Computed effects of sequence changes in a 65-residue minibinder against a LysR-type HTH domain-containing protein

The target was an HTH lysR-type domain-containing protein, a member of a large family of bacterial transcription regulators; the sequence used may be one domain of it. All structures and all binding outcomes described here were computed, and none was measured.

Target sequence: MLLRQLECFLAVARLGNVSRAAEEMYLTQPTLTARIKSLEDELGDQLFVRTSRGMRLTPAGKEFQPYAERTLDSVEEGKQRLRELKGASGGRISIGTSPGVSTYALPSILERFTGAHPRVSVSVRTGHSEDVLGMVLKEEVQLGIARAVSHPEAESVTLYEDELVLVVDPSHRFTEKGSAELSEVGNEQLILFDHASGYYEATQSLFRDAGIRELRTIELDNIEAAKRMVEHRLGVAFLPRTAVVRSVAAGHLSLIEVEDAPEMQRPIVALRRRDVPLTGTVAAFLEVASTMGEKGNRAQLSPTLAAEFENLQLIDLFS

Starting design: MTKEELKKLLTEKLAELAVKYFELIEKDIEENKDNPDFTQDDLDYAIYMANKYMRKNIRIYHKIL

Computed backbone of the complex, before any changes:
């Protein structure tokens, strides 16, 4: 069995088309077909059937696919470890994130990391917020960045605290007072995103714990769409602080304090398998991400500016 | 002092506070104009925090009235 046979197998499985897979592999179609046939002969089973819509995996092909993937991943990991022993600054890192993290946090981290490590190849896989732990445990990625979870096989490091904040359009009646009671918020049209997300659950628990059961909701699968609906006066939303900083600074959304609700802070963590050795590339990424996380919550303001904001309030102007 | 006079004074002080917050941000920008680590994200966050503190002071304004 040859690694190139597994590569050909996986290319056909992904693309569903022998011609396209051969092109991607820089092979002729006869050569690619011969490698697939040689693999099938060795395994004693057909991995594909030709259909009117192209090449499809057989039950044997579906069963073998994850093992072919793990085999190639193990070889690549071994190559990465050898590059690190030689002190090469190159290598690769694979990262899994939730959509909110990939959109609002990861770009700044990657800008710093790729600046410091320009020869490192970075791949990012985005999935549902609940699936990132699974990606890490299945070794589909080396590192996950998502909401905090606990698992005996995973190690976590807190990167930053995310916060759910209430935002409204700037003309909303809540802006006159700057605050609202939770019951008043419950009377509004609520814009929620992705019922499987941790943010959806946190918002629902907030109202449920307050005994507010009848909510009018619009459910979406995209934070940017939710922000646009709030801007168009279709409702109010609890959204991650990291998603709304620029919108608030630009005057497109207004923050509203909820008078009778606890702070809804959510730690965002880096997740990795406990039993997988920490490579130098992953350690370098974690150092950057941890440093940037600390700045993102408190260190973004200069020490002088932060102190001046905290010490200057309305009552201090009466002397 | 009448209630109308108090409201006028508090409204003027609230506006003064907003101006002071943005003056502090402008000072921070000037002190960091040669700092390559000071980015648009830092400015956006400073403005976000100014809005957050103004919201708290709007609440105080209404409690005094």
């Amino acid at each position: 069995m040859l690694l190139r046979q597994l590569e050909c197998f996986l290319a056909v499985a992904r693309l569903g088309n022998v011609s396209r897979a051969a092109e991607e592999m820089y092979l002729t179609q006869p050569t690619l077909t011969a490698r697939i046939k040689s693999l099938e002969d060795e395994l004693g089973d057909q991995l594909f059937v030709r259909t009117s819509r192209g090449m499809r995996l057989t039950p044997a092909g579906k069963e073998f696919q994850p093992y072919a993937e793990r085999t190639l991943d193990s070889v690549e990991e071994g190559k990465q470890r050898l590059r690190e022993l030689k002190g090469a600054s190159g290598g690769r890192i694979s990262i899994g994130t939730s959509p909110g993290v990939s959109t609002y946090a990861l770009p700044s981290i990657l800008e710093r990391f790729t600046g410091a490590h320009p020869r490192v190849s970075v791949s990012v896989r985005t999935g549902h917020s609940e699936d990132v732990l699974g990606m890490v445990l299945k070794e589909e990625v080396q590192l996950g960045i998502a909401r905090a979870v606990s698992h005996p096989e995973a190690e976590s490091v807190t990167l930053y605290e995310d916060e759910l904040v209430l935002v409204v359009d700037p003309s909303h009646r809540f802006t006159e007072k700057g605050s609202a009671e939770l019951s008043e918020v419950g009377n509004e049209q609520l814009i929620l995103f992705d019922h499987a997300s941790g943010y959806y659950e946190a918002t629902q628990s907030l109202f449920r714990d307050a005994g507010i059961r009848e909510l009018r909701t619009i459910e979406l699968d995209n934070i940017e769409a939710a922000k646009r609906m709030v801007e168009h006066r279709l409702g109010v939303a609890f959204l991650p602080r990291t998603a709304v900083v620029r919108s608030v600074a630009a005057g497109h959304l207004s923050l509203i304090e909820v008078e009778d609700a606890p702070e809804m802070q959510r730690p965002i963590v880096a997740l990795r398998r406990r039993d997988v050795p920490l490579t130098g590339t992953v350690a370098a990424f974690l150092e950057v991400a941890s440093t940037m996380g600390e700045k993102g919550n408190r260190a973004q303001l200069s020490p002088t500016l932060a102190a001046e904001f905290e010490n200057l309030q309305l009552i201090d102007l009466f002397s | 002092m009448t209630k109308e006079e108090l409201k006028k004074l508090l409204t003027e002080k609230l506006a003064e506070l907003a101006v002071k917050y943005f003056e502090l941000i402008e000072k921070d920008i000037e002190e960091n104009k040669d700092n390559p680590d000071f980015t648009q994200d830092d400015l956006d966050y400073a403005i976000y925090m100014a809005n957050k503190y103004m919201r708290k002071n709007i609440r105080i304004y209404h409690k005094i009235l």

The starting design placed two helices on the target. In the model, helix 1 of the binder ran along the target's C-terminal region. Binder residues L9, L10 and K13 lay against target F318, while L17, K20 and Y21 covered L312 and its neighbors, and L24 and I25 reached F309. Helix 2 of the binder bridged two areas. Its Y45 and Y48 rested on the target helix containing R241, V245 and V248, with D41 and D44 paired with R246. Further along, K52 and R59 formed salt bridges with target E163 and E257, and I58 and H62 sat by K177. Each variant below was compared with the template, meaning the best design up to that point, which was at first this starting design.

The first variant carried L9->R/D28->H/I58->Y/I60->S. In the template, L9 on helix 1 lay against target F318, and D28, near the end of the same helix, hydrogen-bonded to S302 and touched L305. On helix 2, I58 covered K177 and I60 only grazed Q313 and L314. The variant came out behind in the prediction, and the template was kept. The model did not place the variant reliably, so its new contacts could not be read. One possible contributor was L9->R, which set a charged side chain where a greasy one had met the F318 ring.

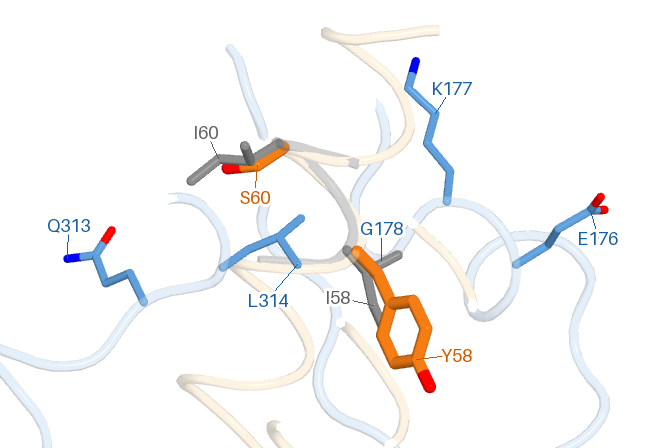
Close-up of I58->Y/I60->S laid onto the earlier design's pose, with old side chains gray, new ones orange and target residues, including E176, K177 and L314, blue. The close-ups each come from a single predicted structure, whose polar contacts are dashed; the text follows the consensus of the predictions, so the two can differ.

The next variant combined L17->K/Y21->F/L24->V/N51->A. Three of these positions were on helix 1: L17 nestled among L312, Q313, L314 and L317, Y21 touched F309 and L312 and hydrogen-bonded to the backbone of L312, and L24 met E308 and F309. N51, on helix 2, lay against V248. The modelled interaction became far weaker, so the template stayed the same. No dependable placement emerged from which to read the new side chains. L17->K probably hurt by bringing a charge into a largely greasy cluster, though the four mutations were not separated.

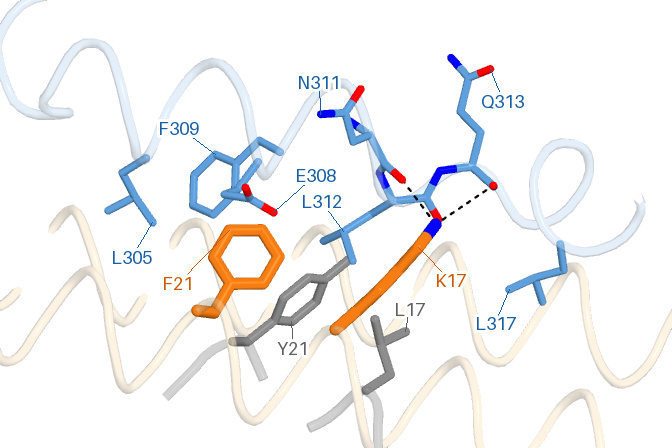
Close-up of L17->K/Y21->F beside target residues including F309, L312, Q313 and L317.

K20->L/L24->M/Y53->L/H62->L followed. K20 had rested on L312 and L317, and L24 on E308 and F309. On helix 2, Y53 covered F309 and E310, while H62 touched K177 and hydrogen-bonded to the backbone of E176. This variant came out far behind in the prediction and was not carried forward. Its contacts were again too uncertain to describe. Losing the aromatic ring of Y53 beside F309 may have been part of the cost, but the mutations came as a group.

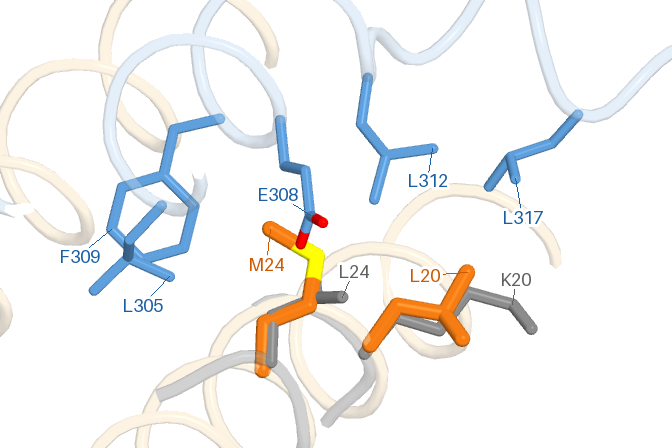
Close-up of L24->M/K20->L beside target residues including E308, F309, L312 and L317.

Another variant, still built on the starting design, held L17->Y/D28->H/I58->W/R59->D. L17 occupied the L312, L314 and L317 cluster, D28 hydrogen-bonded to S302, and I58 lay on K177. R59, on helix 2, formed a salt bridge with E257 and also touched E259. The predicted binding dropped by a large margin, and the template was retained. The model gave no trustworthy view of the replacements. R59->D was a likely contributor, since it turned a positive charge into a negative one facing two target glutamates.

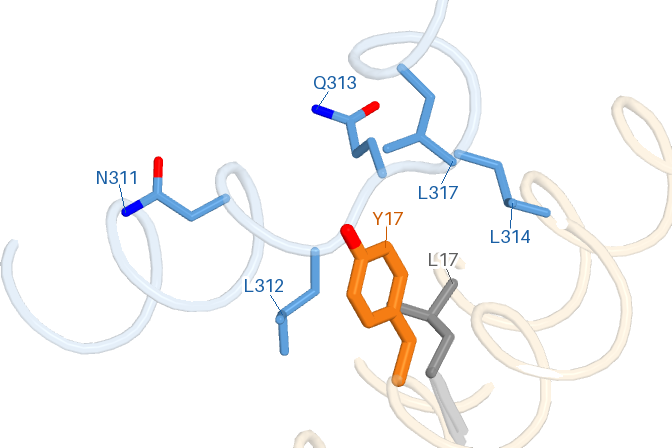
Close-up of L17->Y beside target residues including L312, Q313, L314 and L317.

L14->Y/D41->K/A50->L/Y53->H came next. L14 on helix 1 met L314. On helix 2, D41 hydrogen-bonded to S108 and formed a salt bridge with R246, A50 fitted against F309, and Y53 covered F309 and E310. In the prediction this variant, too, fell far behind, leaving the template in place. The new contacts could not be assigned with any confidence. D41->K would have set a positive charge opposite R246, which plausibly repelled it, although the other mutations may have mattered as much.

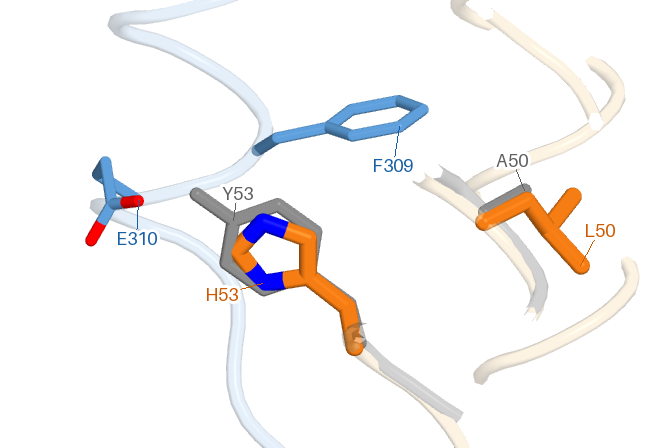
Close-up of Y53->H/A50->L beside target residues F309 and E310.

A single mutation, Y61->V, was then made on helix 2, where Y61 did no more than brush target L314. The prediction put the variant level with the template, which was kept. V61 still only brushed L314. Elsewhere, R59 gained a salt bridge with E259 and N57 lost its contact with Q313. With so little of residue 61 touching the target, a smaller side chain there probably had little to disturb.

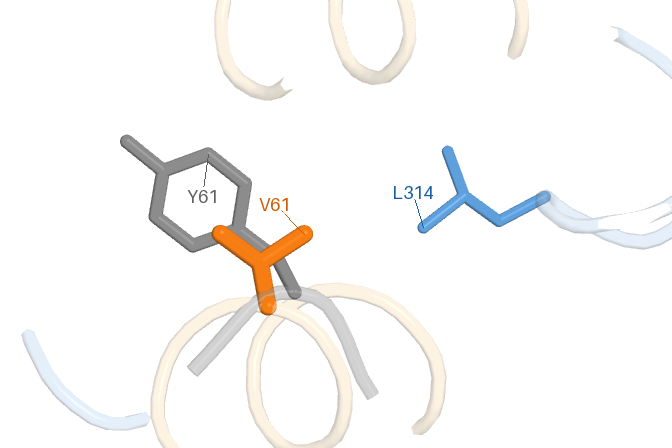
Close-up of Y61->V beside target residue L314.

D42->N was also tested alone. D42, early in helix 2, had skimmed Q300 on a target loop. The variant came out ahead in the prediction and became the new template. N42 skimmed both R298 and Q300; farther away, I58 picked up a contact with G178, while R55 gave up its contacts with L255 and I256. The change removed a negative charge, but these small shifts in contact do not explain the gain.

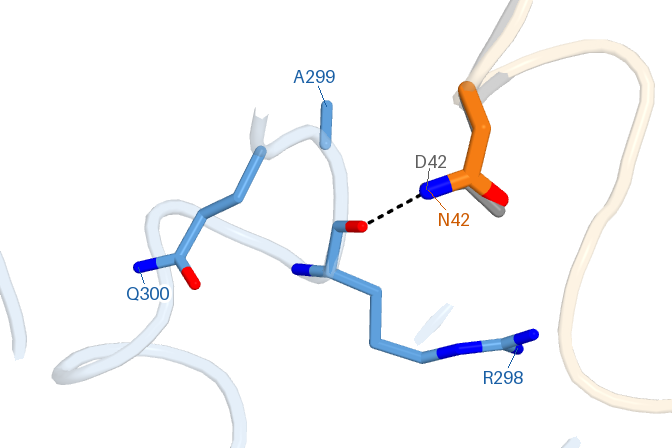
Close-up of D42->N beside target residues R298, A299 and Q300.

On this template, with N42 in place, the next variant carried L17->F/N42->V/Y45->N/K52->I. L17 sat in its usual cluster around L312, L314 and L317, and N42 skimmed R298 and Q300. Y45 lay across R241, V245, A299, Q300 and L301, and K52 rested on L255. The modelled interaction weakened greatly, and the template was unchanged. Where the new side chains would settle remained unclear. Y45->N may have contributed by replacing a broad aromatic side chain with a small polar one beside V245 and L301.

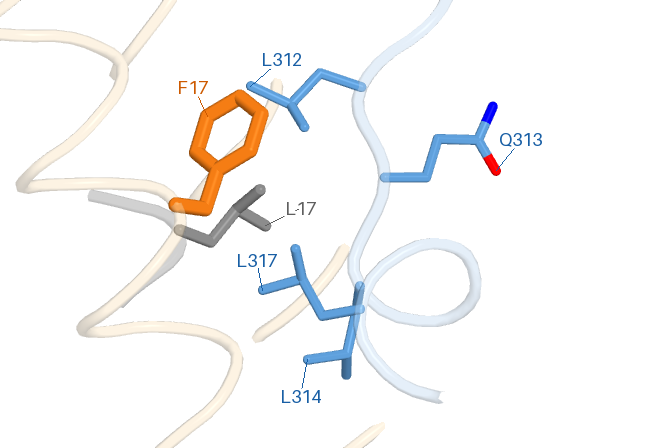
Close-up of L17->F laid onto the earlier design's pose, beside target residues L312, Q313, L314 and L317.

L10->A/Y21->K/Y48->R/R59->I changed both helices. L10 had met F318, and Y21 had combined contact with F309 and L312 with a hydrogen bond to the backbone of L312. Y48 was set among R241, V245, V248 and L255, while R59 touched S179 and formed a salt bridge with E257. Again the variant was far behind in the prediction and was dropped. No reliable contacts could be listed for it. Y48->R was one plausible problem, as it brought a positive charge close to R241 and took an aromatic ring away from the valines.

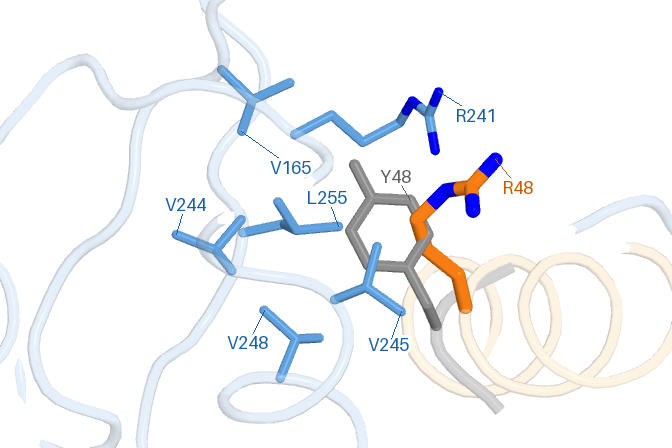
Close-up of Y48->R laid onto the earlier design's pose, beside target residues including R241, V245, V248 and L255.

The mutations L14->F/L24->N/A50->I/I60->E were then combined. L14 and I60 both touched L314, from helix 1 and helix 2 respectively, while L24 met E308 and F309 and A50 lay close to F309. The predicted binding was much weaker, so the D42->N design remained the template. The computed placement was too unsure to show what the new residues touched. L24->N probably suited the site poorly, since a polar side chain is a weak partner for the F309 ring, but its share of the loss is unknown.

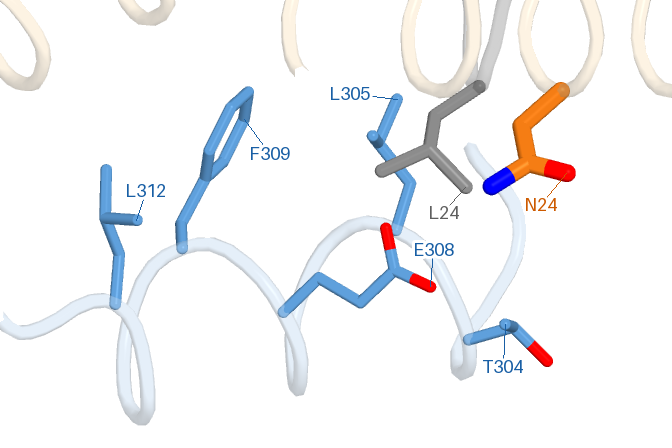
Close-up of L24->N beside target residues including L305, E308, F309 and L312.

In L17->F/L24->E/D41->Q/I47->Y, L17 again came from the L312, L314 and L317 cluster and L24 from beside E308 and F309. D41 had a salt bridge with R246, and I47 covered A249. This variant finished far behind the template in the prediction and was set aside. Its own contacts were not resolved. L24->E put a negative charge near E308, and repulsion between the two may have added to the loss.

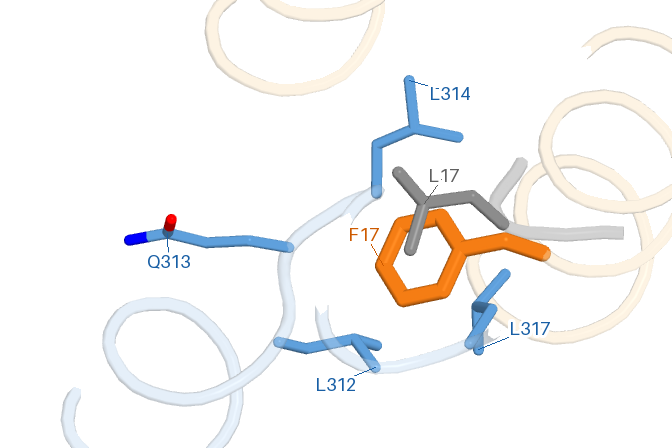
Close-up of L17->F laid onto the earlier design's pose, beside target residues L312, Q313, L314 and L317.

R55->T was a lone mutation on helix 2, where the R55 side chain had hydrogen-bonded to the backbone of target L255. The prediction showed essentially no difference, and the template was kept. T55 lost that hydrogen bond but rested on G178, and K13 on helix 1 no longer hydrogen-bonded to the backbone of L317. The arginine's hydrogen bond therefore seemed to contribute little overall.

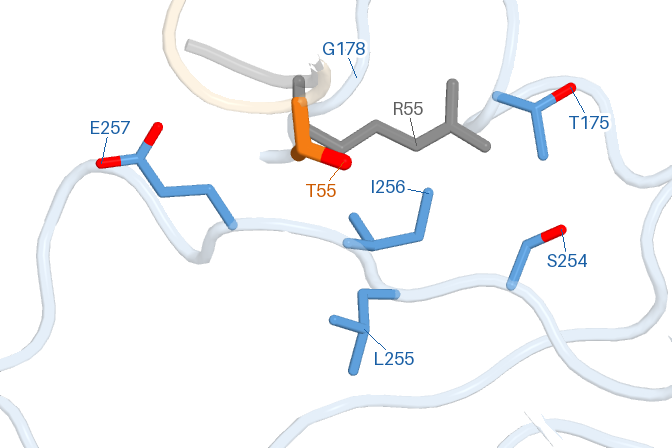
Close-up of R55->T beside target residues including T175, G178, L255 and E257.

E16->L/L17->I/Y48->L/R55->Q was the next combination. E16 touched L317, L17 filled the cluster around L312, L314 and L317, Y48 lay on R241, V245, V248 and L255, and R55 hydrogen-bonded to the backbone of L255. The modelled interaction was far weaker, and the variant was not adopted. It had no settled placement from which to take new contacts. Y48->L kept a greasy side chain but lost the aromatic ring, which may have mattered here; the grouping leaves this open.

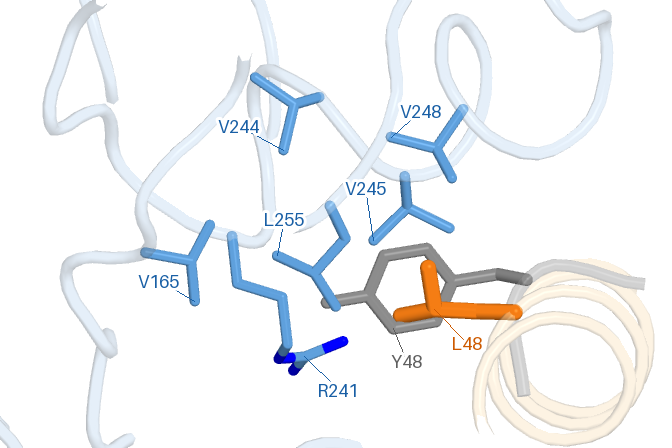
Close-up of Y48->L beside target residues including R241, V245, V248 and L255.

Y21->K was next examined by itself. The original tyrosine on helix 1 touched F309 and L312 and hydrogen-bonded to the backbone of L312. On its own, this mutation left the variant far behind in the prediction, and the template stayed. K21 hydrogen-bonded to the backbone of both F309 and L312 and still touched F309, but it no longer lay against L312. D44 gained contact with A249, and I58 lost G178. The likely reason was the loss of the aromatic ring from a greasy patch, which the added hydrogen bonding did not offset.

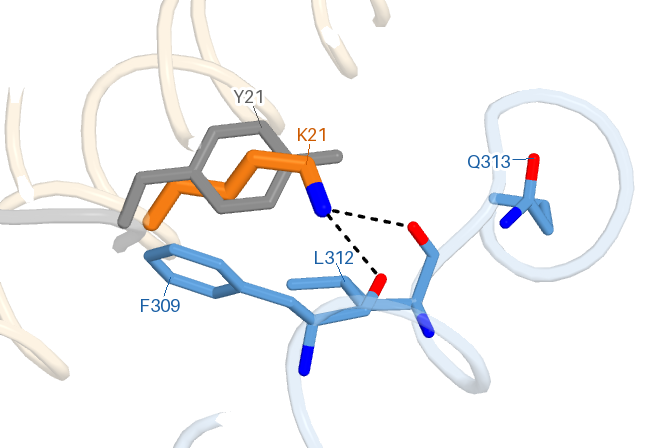
Close-up of Y21->K beside target residues F309, L312 and Q313.

N51->K/R55->V/N57->H/Y61->A altered helix 2 only. N51 had touched V248, and R55 had hydrogen-bonded to the backbone of L255. N57 lay against Q313 and L314 and hydrogen-bonded to the backbone of L314, while Y61 merely brushed L314. This variant came out far ahead in the prediction and became the template. K51 kept V248 and hydrogen-bonded to the backbone of V248 and A249; V55 lay on G178, L255 and E257; H57 kept only Q313; and A61 just reached L317. L24 gained L312 and K52 a salt bridge with E163, while L17 lost Q313, Y21 its hydrogen bond and I58 its contact with G178. The longer, charged K51 probably helped by reaching polar backbone, but no mutation was tested apart from the others.

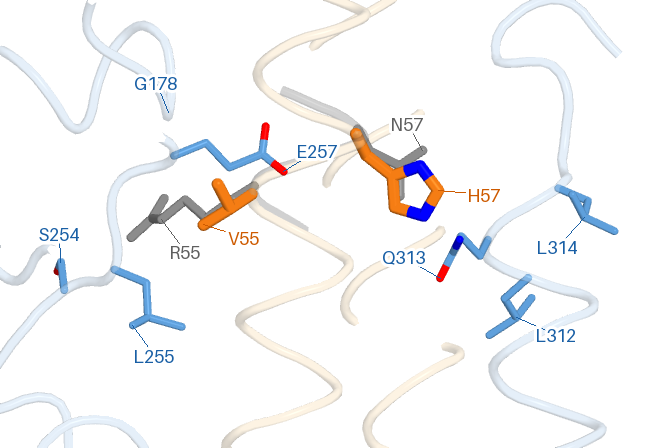
Close-up of R55->V/N57->H beside target residues including G178, L255, E257, Q313 and L314.

With those mutations in place, T11->D/I58->K/I60->T/I64->L was tried. T11 on helix 1 had no lasting contact with the target. On helix 2, I58 lay on K177, I60 on L317 and I64 on F318. The predicted interaction became stronger, and this variant replaced the template. K58 hydrogen-bonded to the backbone of T175, T60 rested on L314, and neither D11 nor L64 held a steady contact. K7, itself unchanged, gained a salt bridge with E176. I58->K may have helped by exchanging a greasy side chain for one able to hydrogen-bond at this polar edge, though the four mutations were not separated.

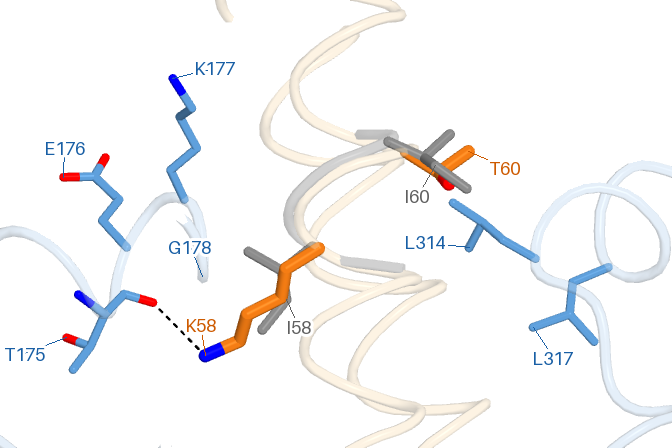
Close-up of I58->K/I60->T beside target residues including T175, E176, K177, L314 and L317.

That variant was the best design overall, and it stood far ahead of the starting design in the prediction.

Best design: MTKEELKKLLDEKLAELAVKYFELIEKDIEENKDNPDFTQDNLDYAIYMAKKYMVKHKRTAHKLL

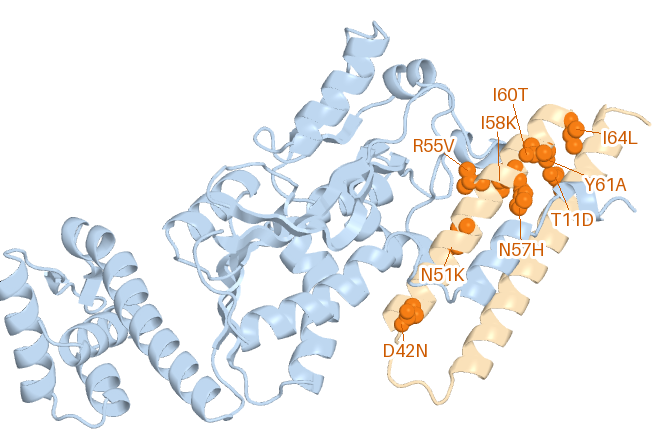
The whole complex of the best design, with the target pale blue, the binder pale orange and the side chains that differ from the starting design shown as orange spheres.

Taken together, the predictions favor a binder that presents a greasy face on helix 1 to the target's C-terminal region. L9, L10, L14, L17 and L24 supplied that face against F309, L312, L314, L317 and F318. At position 17, lysine, tyrosine, phenylalanine and isoleucine all appeared in variants that fell far behind, as did valine, methionine, asparagine and glutamate at position 24. Those mutations always came in groups, so leucine is the safer choice rather than a proven need. The evidence is firmest at position 21, where lysine alone was costly and an aromatic side chain is favored.

On helix 2, the predictions favor keeping the aromatic residues Y45, Y48 and Y53 and the small A50 beside F309, with the same caution about grouped mutations. Charge should complement the target: acids at 41 and 44 face R246, and bases at 52 and 59 face E163 and E257. Reversing the charge at 41 or 59 is best avoided, although neither reversal was tested alone.

The edges were more tolerant. Asparagine at 42 was favored on its own, for reasons the contacts do not show. Position 55 accepted threonine without a clear change, and valine there belonged to a much improved group. Position 61 accepted valine, and alanine also came with that group. Lysine at 51 and 58, able to hydrogen-bond to the target's backbone, appeared only in improved combinations, whereas tyrosine and tryptophan at 58 appeared in weaker ones. Whether any of these preferences holds for real binding remains unknown.